# A helical minibinder on the sheet of a SnoaL-like cyclase

A tryptophan sits on one strand of our target, a SnoaL-like polyketide cyclase from Pseudomonadota, amid a largely hydrophobic stretch of sheet. Our starting design laid two helices across that surface. Every structure and outcome you will meet here came from a model's predictions, and none from an experiment.

The target: MDRRHLLAGFSLAGLAAQALSSPAANAQEPSAGRQLIDKFAATLSAHDIEAFAALFADSYVNHQVSAAAPVPTSIPPKKASVGFFAARLKGLPDLRVTVEVELATNDMAAASFLYEGTHTATYLGVPATGRRLRFTSCDIFRIADGKFTEHWGMGDIAGVMAQLKG

The starting binder, 80 residues long: SQSEQMRQMVKLLREMAKDNKDDLEALLAILQIIIQTVQLYLDFLKMIGGEDDETEDALKDMKKEEKELKKMIAKQKKKQ

Predicted structure:
């Protein structure tokens, strides 16, 4: 749907009907899920790990299995996940994160994120290579009370490992 | 296991497709990226002499779901 379609069309007489069919006239705030997906990318791109952490509920559960960054069983899942992304920000100090695809239902959100950055510090146990990294993830979240409560995901770990090896 | 998570992700996408018909193309795009990511993982694994039959089977199921989602989108466009 094209948001410009909304505003060019009308002043008054058909506004209600066109407003209902146009994204901008029906422009409600994005759902909690879409807001959280956008903030996921924005807070990482701003390198604001505290704002990033605030997106997650204390009850957060992460179902993603990753051999590249095994999660310690003694750490709460939220802290482990925040730590994982903090390490990424440290390894890629110029990290930018872009939302490529996003959608949400009442209690779920799904997205594909694009990560881009330069490997200038140790990351995944690999000393700085100077290489430009570009990789994606697909993520599904459960949402409650304006926060992420559960996560399933897959990242392009094979692509990251290949880029790190040169 | 990775195959269990992959199957759960497909189940969740299917549930979201049922409840979110206006975003079926976005759901398809996400599924296709997952399929591509899994394929790259399996290709890398074979290159280093490994194998993961459970993930291969999960990938087959994901491709089946991709076909079903494409049918839903085509059917939806036909009604427009």

Binder helix 1 covered the target's W152, I140 and M154, while helix 2 ran from L103 past C138 to D156 and A158. Each mutant was built on, and compared with, the best design so far, which I'll call the incumbent.

## The far end of helix 2

We began with V38N/F44Y, and the bottom line was improved predicted binding. Binder N38 only grazed the target's M154, where valine had packed, and Y44 did not hold phenylalanine's contact with target A158. Binder M9 did reach target C138, but the contacts hardly explained the gain, and neither swap could be credited alone. This became the incumbent.

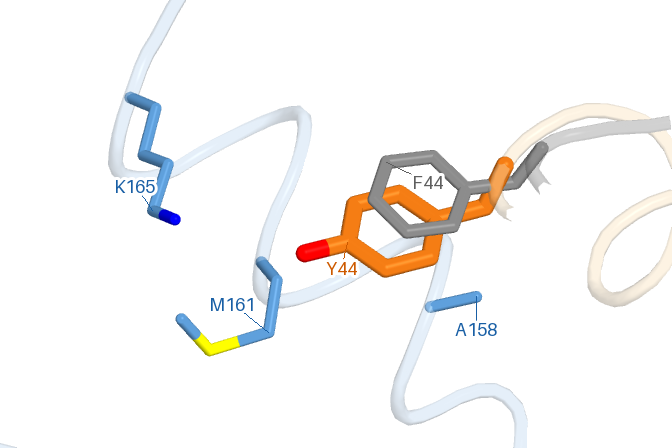
F44Y near target A158, M161 and K165, with the old side chain gray, the new one orange and target residues blue. These views use one predicted model apiece and draw its polar contacts as dashes; the text goes by what most predictions agree on, which may be fewer bonds.

L40N was predicted to be favorable against the target. The leucine had hardly reached the target's D156, whereas asparagine packed against it and formed a hydrogen bond. Binder T37 settled against D156 too. An amide can donate a hydrogen bond to a carboxylate, which leucine cannot, and that probably explained the gain. N40 was carried forward.

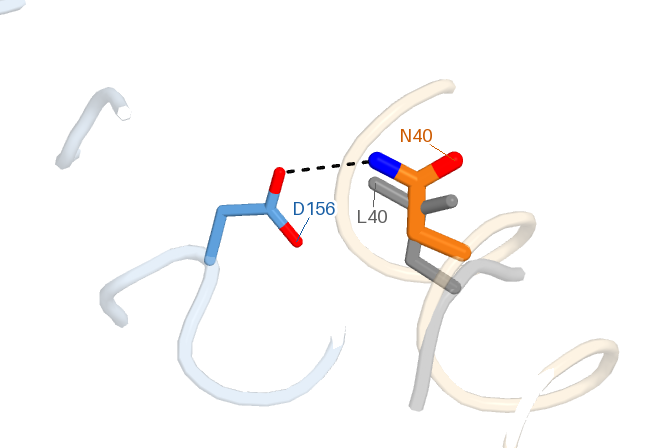
L40N beside target D156.

With N40M, modelled affinity was lower than the incumbent's. Methionine still lay against target D156, but the hydrogen bond was gone. Binder T37 also let go of D156, and Y44, which touched target M161 in the incumbent, lost that contact. Taking leucine, asparagine and methionine together, I'd infer that this spot wanted a polar partner more than bulk.

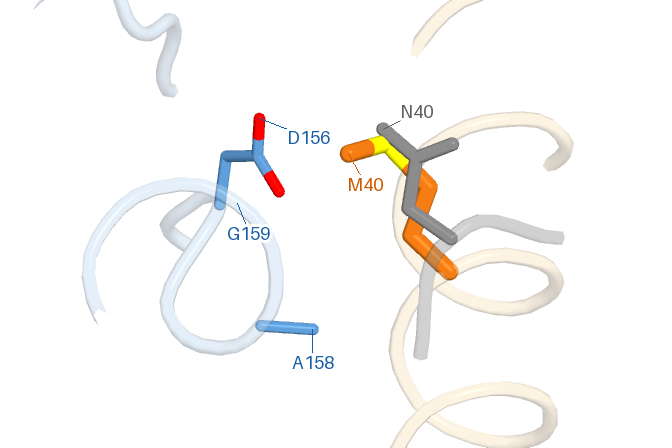
N40M with target D156, A158 and G159.

## The sheet and its edges

The bottom line on I30V was poorer predicted binding. Binder I30 had rested on the target's V101, A110, A111 and C138; valine kept V101 and C138 but lost the alanines. Small alanines leave room for a partner to fill, and removing just a methyl group apparently left that room empty.

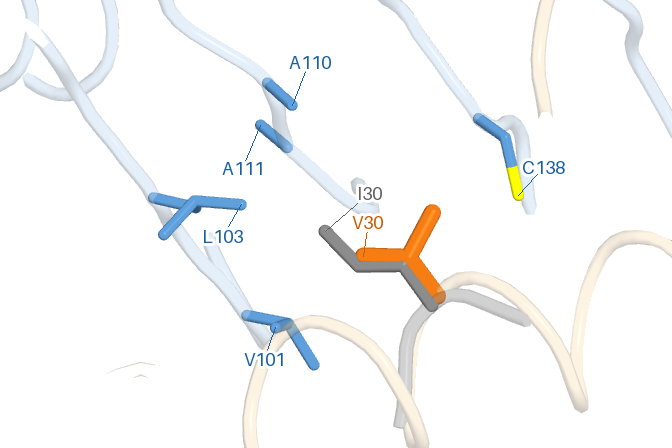
I30V over target V101, A110, A111 and C138.

L12W/L13I came out strongly unfavorable in the prediction. Binder W12 kept leucine's contacts with target I140 and W152 and added M108 and R142, while I13 stayed on I140. Elsewhere, though, binder M16 lost target T105, and binder A29 lost target V101. The big indole may have disturbed how the helices sat, or the beta-branched isoleucine may have suited helix 1 poorly. Touching more of the target did not guarantee a better fit.

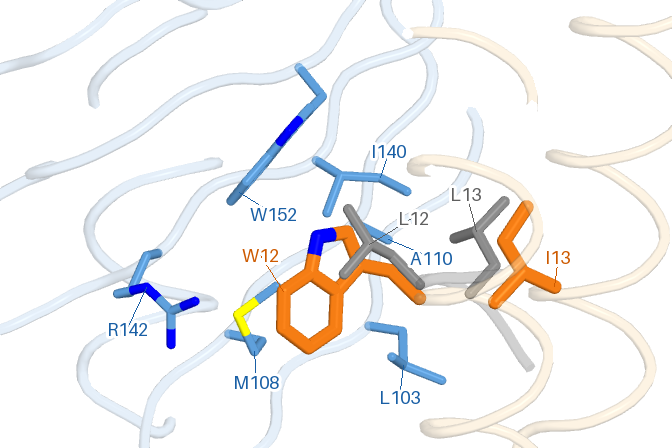
L12W/L13I near target M108, I140, R142 and W152.

For D23Y/Y44L, computed affinity was similar to the incumbent's. Binder Y23 stayed on target L103 and added a hydrogen bond to the backbone of A104. At the other end of the helix, L44 kept target A158 but lost M161, and T37 left target M154. Gains and losses may have cancelled, and the incumbent stayed.

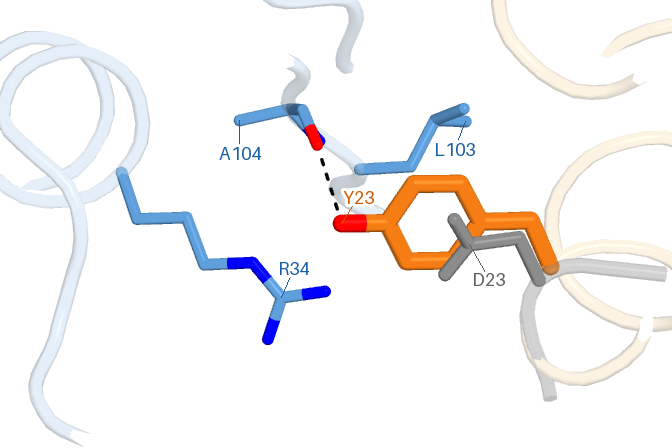
D23Y near target R34, L103 and A104.

Q8K/I30V/D61S gave poorer predicted binding. Binder K8 packed on target W152, which glutamine had only brushed, and position 61, on helix 3, had no steady contact before or after. V30 held on to target V101 alone. Since I30V had already been a setback by itself, it was the natural suspect.

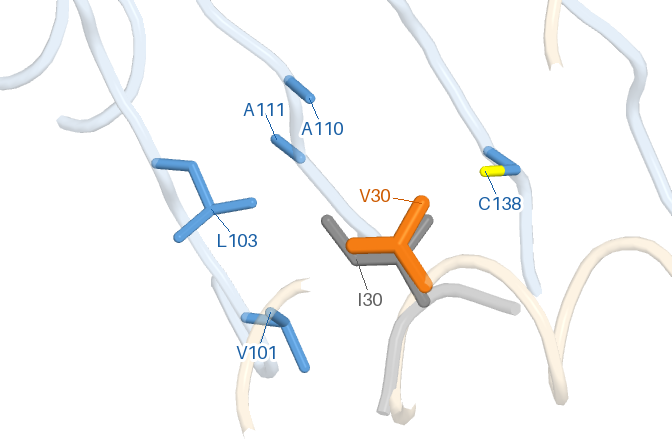
I30V with target V101, A110, A111 and C138.

Q5N/D23S/Y41V was modelled as very unfavorable. Binder N5 hydrogen-bonded to the backbone of target G153, where glutamine had made only light contact. S23 remained on target L103, and V41, like the tyrosine, just skimmed target A158. The contacts offered no clear reason for so large a drop.

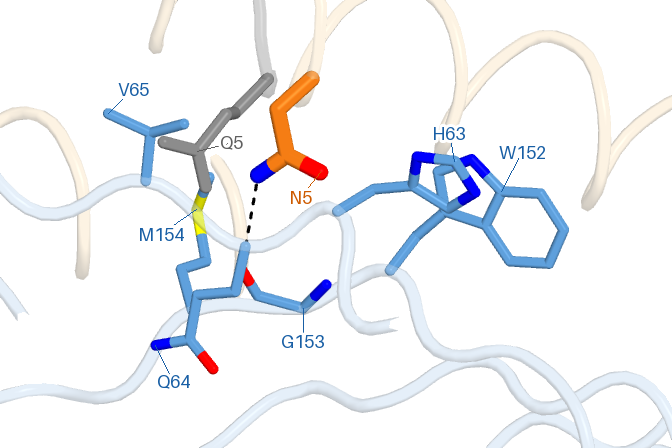
Q5N among target H63, Q64, V65, G153 and M154.

M16F/A29P had lower predicted affinity than the incumbent. Binder F16 kept methionine's contacts with target L103, T105, M108, A109 and A110, and added A104. P29 still touched target V101. But proline lacks the backbone NH that a helix relies on, and farther along helix 2, T37 lost target M154 and D156 while Y44 lost M161. That suggested a distorted helix, although the phenylalanine could have contributed.

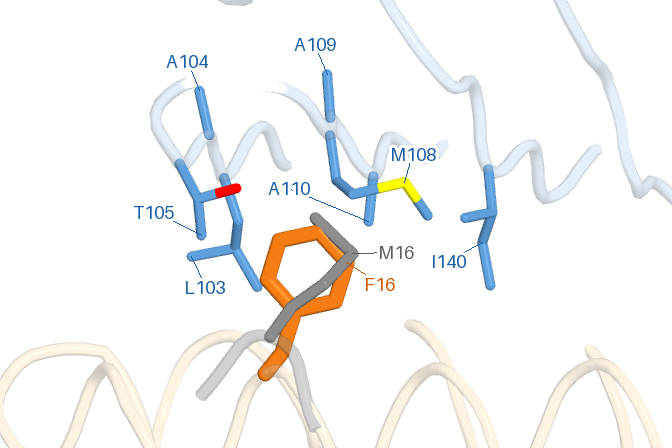
M16F against target L103, A104, T105, M108 and A110.

## Around the tryptophan and along helix 2

For Q8K/K77R/K78A, the bottom line was improved predicted binding. Binder K8 again packed on target W152, and Q5 gained hydrogen bonds to the target backbone at H63 and G153, plus packing on M154. Lysine suits a tryptophan, because its methylenes can lie along the ring and its charge can interact with the aromatic face. Positions 77 and 78 made no steady target contact, so K8 was the plausible cause, though helix 3 might have helped indirectly. All three swaps entered the new incumbent.

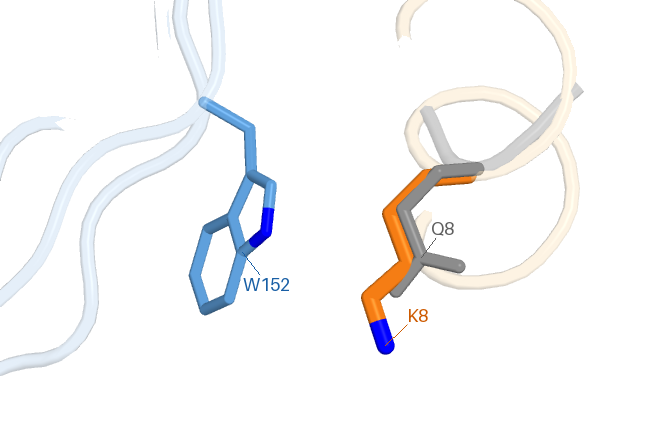
Q8K beside target W152.

K8D/D22N/A26I was unfavorable in the model. The short, negative D8 scarcely reached target W152. Binder A26 had sat neatly on target L103, while the larger isoleucine only grazed V101, E102 and L103, and binder I30 lost target A110. Position 22 stayed off the interface. Losing the lysine, crowding position 26, or both could have been responsible.

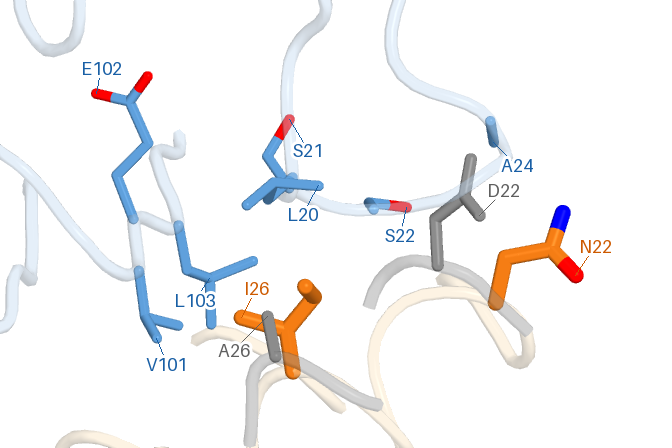
A26I and D22N, with target V101, E102 and L103.

With K8R/D23R/I30T, computed affinity fell below the incumbent's. The arginines preserved the packing on target W152 and L103, respectively. Binder T30, however, lost target A110 and made only faint contact with V101 and C138, and binder I33 came off C138. Threonine is both smaller and more polar than isoleucine, so it probably suited this hydrophobic patch poorly.

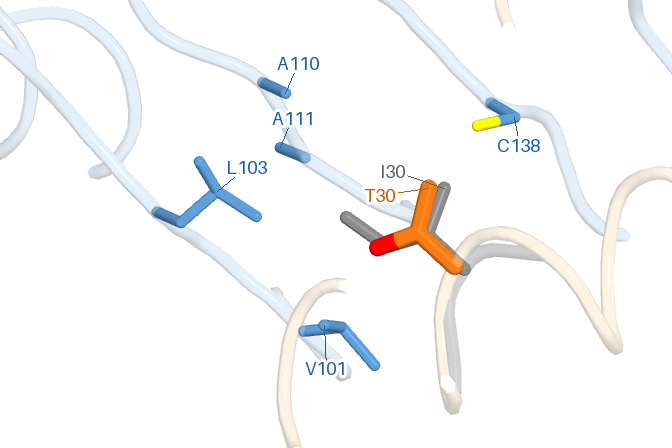
I30T over target V101, A110 and C138.

K8S/D22P/Y44E ended in poorer predicted binding. Binder S8 was barely in reach of target W152, P22 made no steady contact, and E44 kept target A158 without M161. Binder E15 gained a salt bridge to target R142, but T37 and N40 both lost their packing on target D156. Perhaps the new glutamate was unwelcome near that aspartate, though the other swaps could equally have mattered.

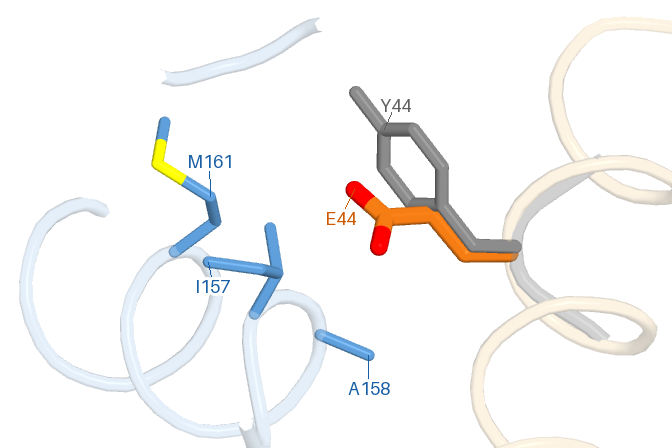
Y44E near target I157, A158 and M161, with the old binder laid onto the new pose.

## Across both helices

D23I/T37S was predicted to be strongly unfavorable. Binder I23 packed on target L103, as aspartate had. Serine at 37 found a hydrogen bond to the backbone of target G155 but gave up threonine's packing on M154 and D156, and binder I33 lost target C138. Threonine's methyl group may have been worth more than the new bond, but T37S was never tested alone.

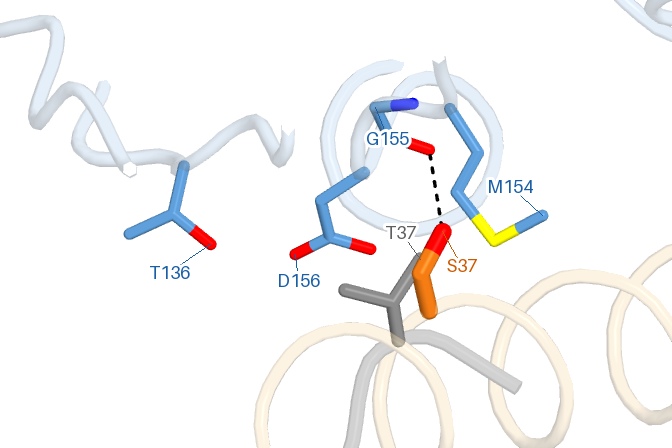
T37S near target M154, G155 and D156.

Q2V/M9V/L12W had far lower modelled affinity than the incumbent. Binder V2 gained packing on target V65 and M154. But M9 had stretched across target C138, I140, W152, G153 and M154, and valine reached only I140 and W152. Binder W12 picked up target M108 and A110 while losing W152, and K8 lost that tryptophan as well. Shortening position 9 and enlarging position 12 likely spoiled the fit of helix 1.

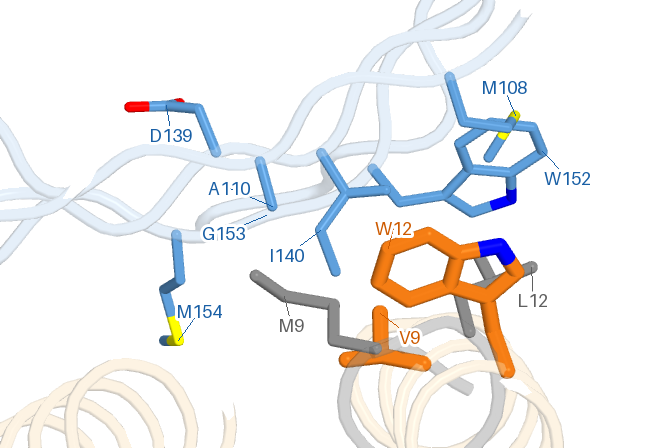
M9V/L12W with target M108, A110, I140, W152 and M154.

The bottom line on A17G/I30V was poorer computed binding. Binder G17 lost alanine's faint touch on target L103, and V30 again retained only target V101. The whole pose shifted, bringing binder D23 into a salt bridge with target R34 while T37 and N40 stopped packing on target D156. Glycine may have loosened the loop, adding to the familiar predicted cost of V30.

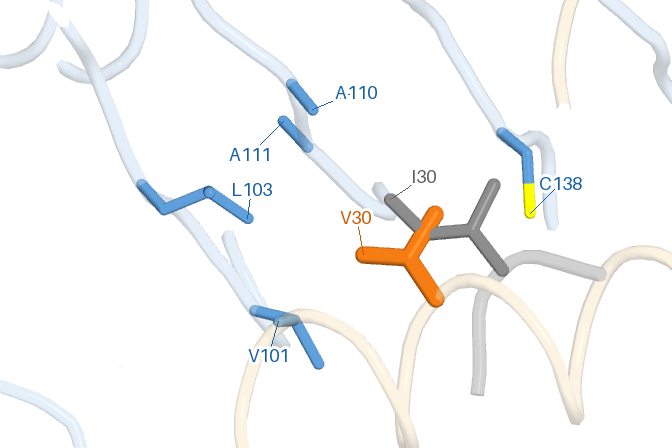
I30V above target V101, L103, A110 and C138.

E25L had essentially no predicted effect. Neither glutamate nor leucine at this binder position made steady contact with the target, so there was presumably little to gain or lose. The swap was not kept.

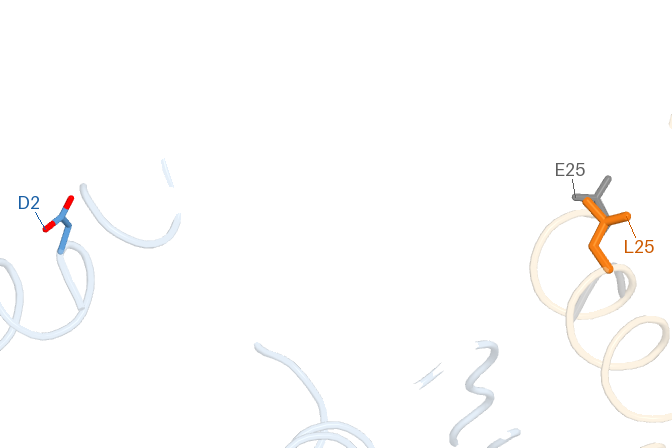
E25L, shown with target D2.

For Q5G/I33W/N38W, predicted affinity was far below the incumbent's. Glycine gave up binder Q5's hydrogen bonds to the backbone of target H63 and G153. Binder W33 spread from target C138 to T136, S137, M154 and G155, hydrogen-bonding to T136, and W38 packed on M154. Meanwhile binder I34 lost C138, and N40 lost both its bond and its packing with target D156. The large rings may have propped helix 2 away, while glycine may have weakened helix 1.

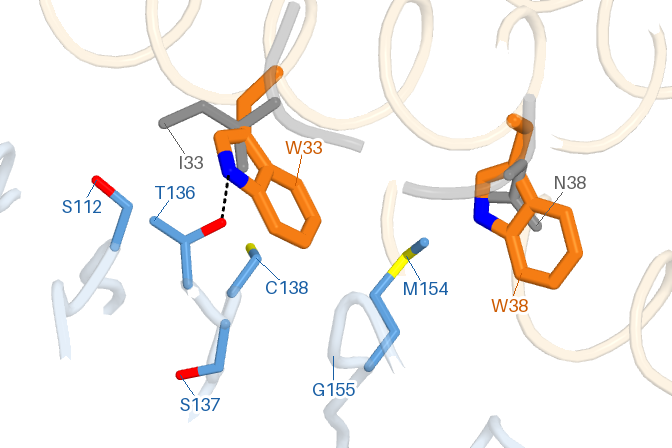
I33W/N38W over target T136, S137, C138, M154 and G155.

## What this surface asks of a binder

The best design overall carried Q8K/V38N/L40N/F44Y/K77R/K78A. It was predicted to bind far better than the start, with a confidently modelled interface.

Its sequence: SQSEQMRKMVKLLREMAKDNKDDLEALLAILQIIIQTNQNYLDYLKMIGGEDDETEDALKDMKKEEKELKKMIAKQRAKQ

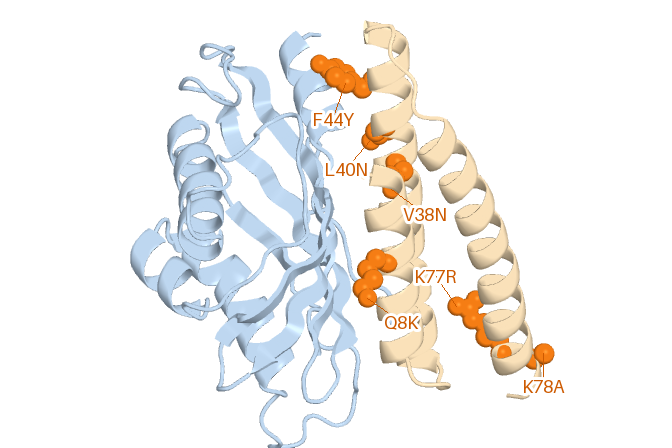
The final complex, with the target pale blue, the binder pale orange and side chains that differ from the start as orange spheres.

So what did the predictions favor? In the middle, they favored aliphatic side chains of the right size. Binder M9, L12 and L13 covered target I140, with M9 and L12 also on W152, and M16 filled the region around L103 and M108. Binder I30 bridged target V101, A110 and C138, supported by I33 and I34. The case for I30 was firmest, since every mutant that shrank it fared worse.

Around that core, the predictions favored polar partners, most clearly an asparagine at binder position 40 bonded to target D156. With less direct evidence, they also favored Q5 against the target backbone, a long, positive side chain at 8 on target W152, T37 against M154 and D156, and Y44 over A158 and M161.

The predictions argued against trimming position 30 or putting a hydrophobic side chain at 40. Combined swaps also cast doubt on shortening 8, 9 or 37, on tryptophans at 12, 33 or 38, and on proline in helix 2. Added contacts were often no help when the existing ones slipped.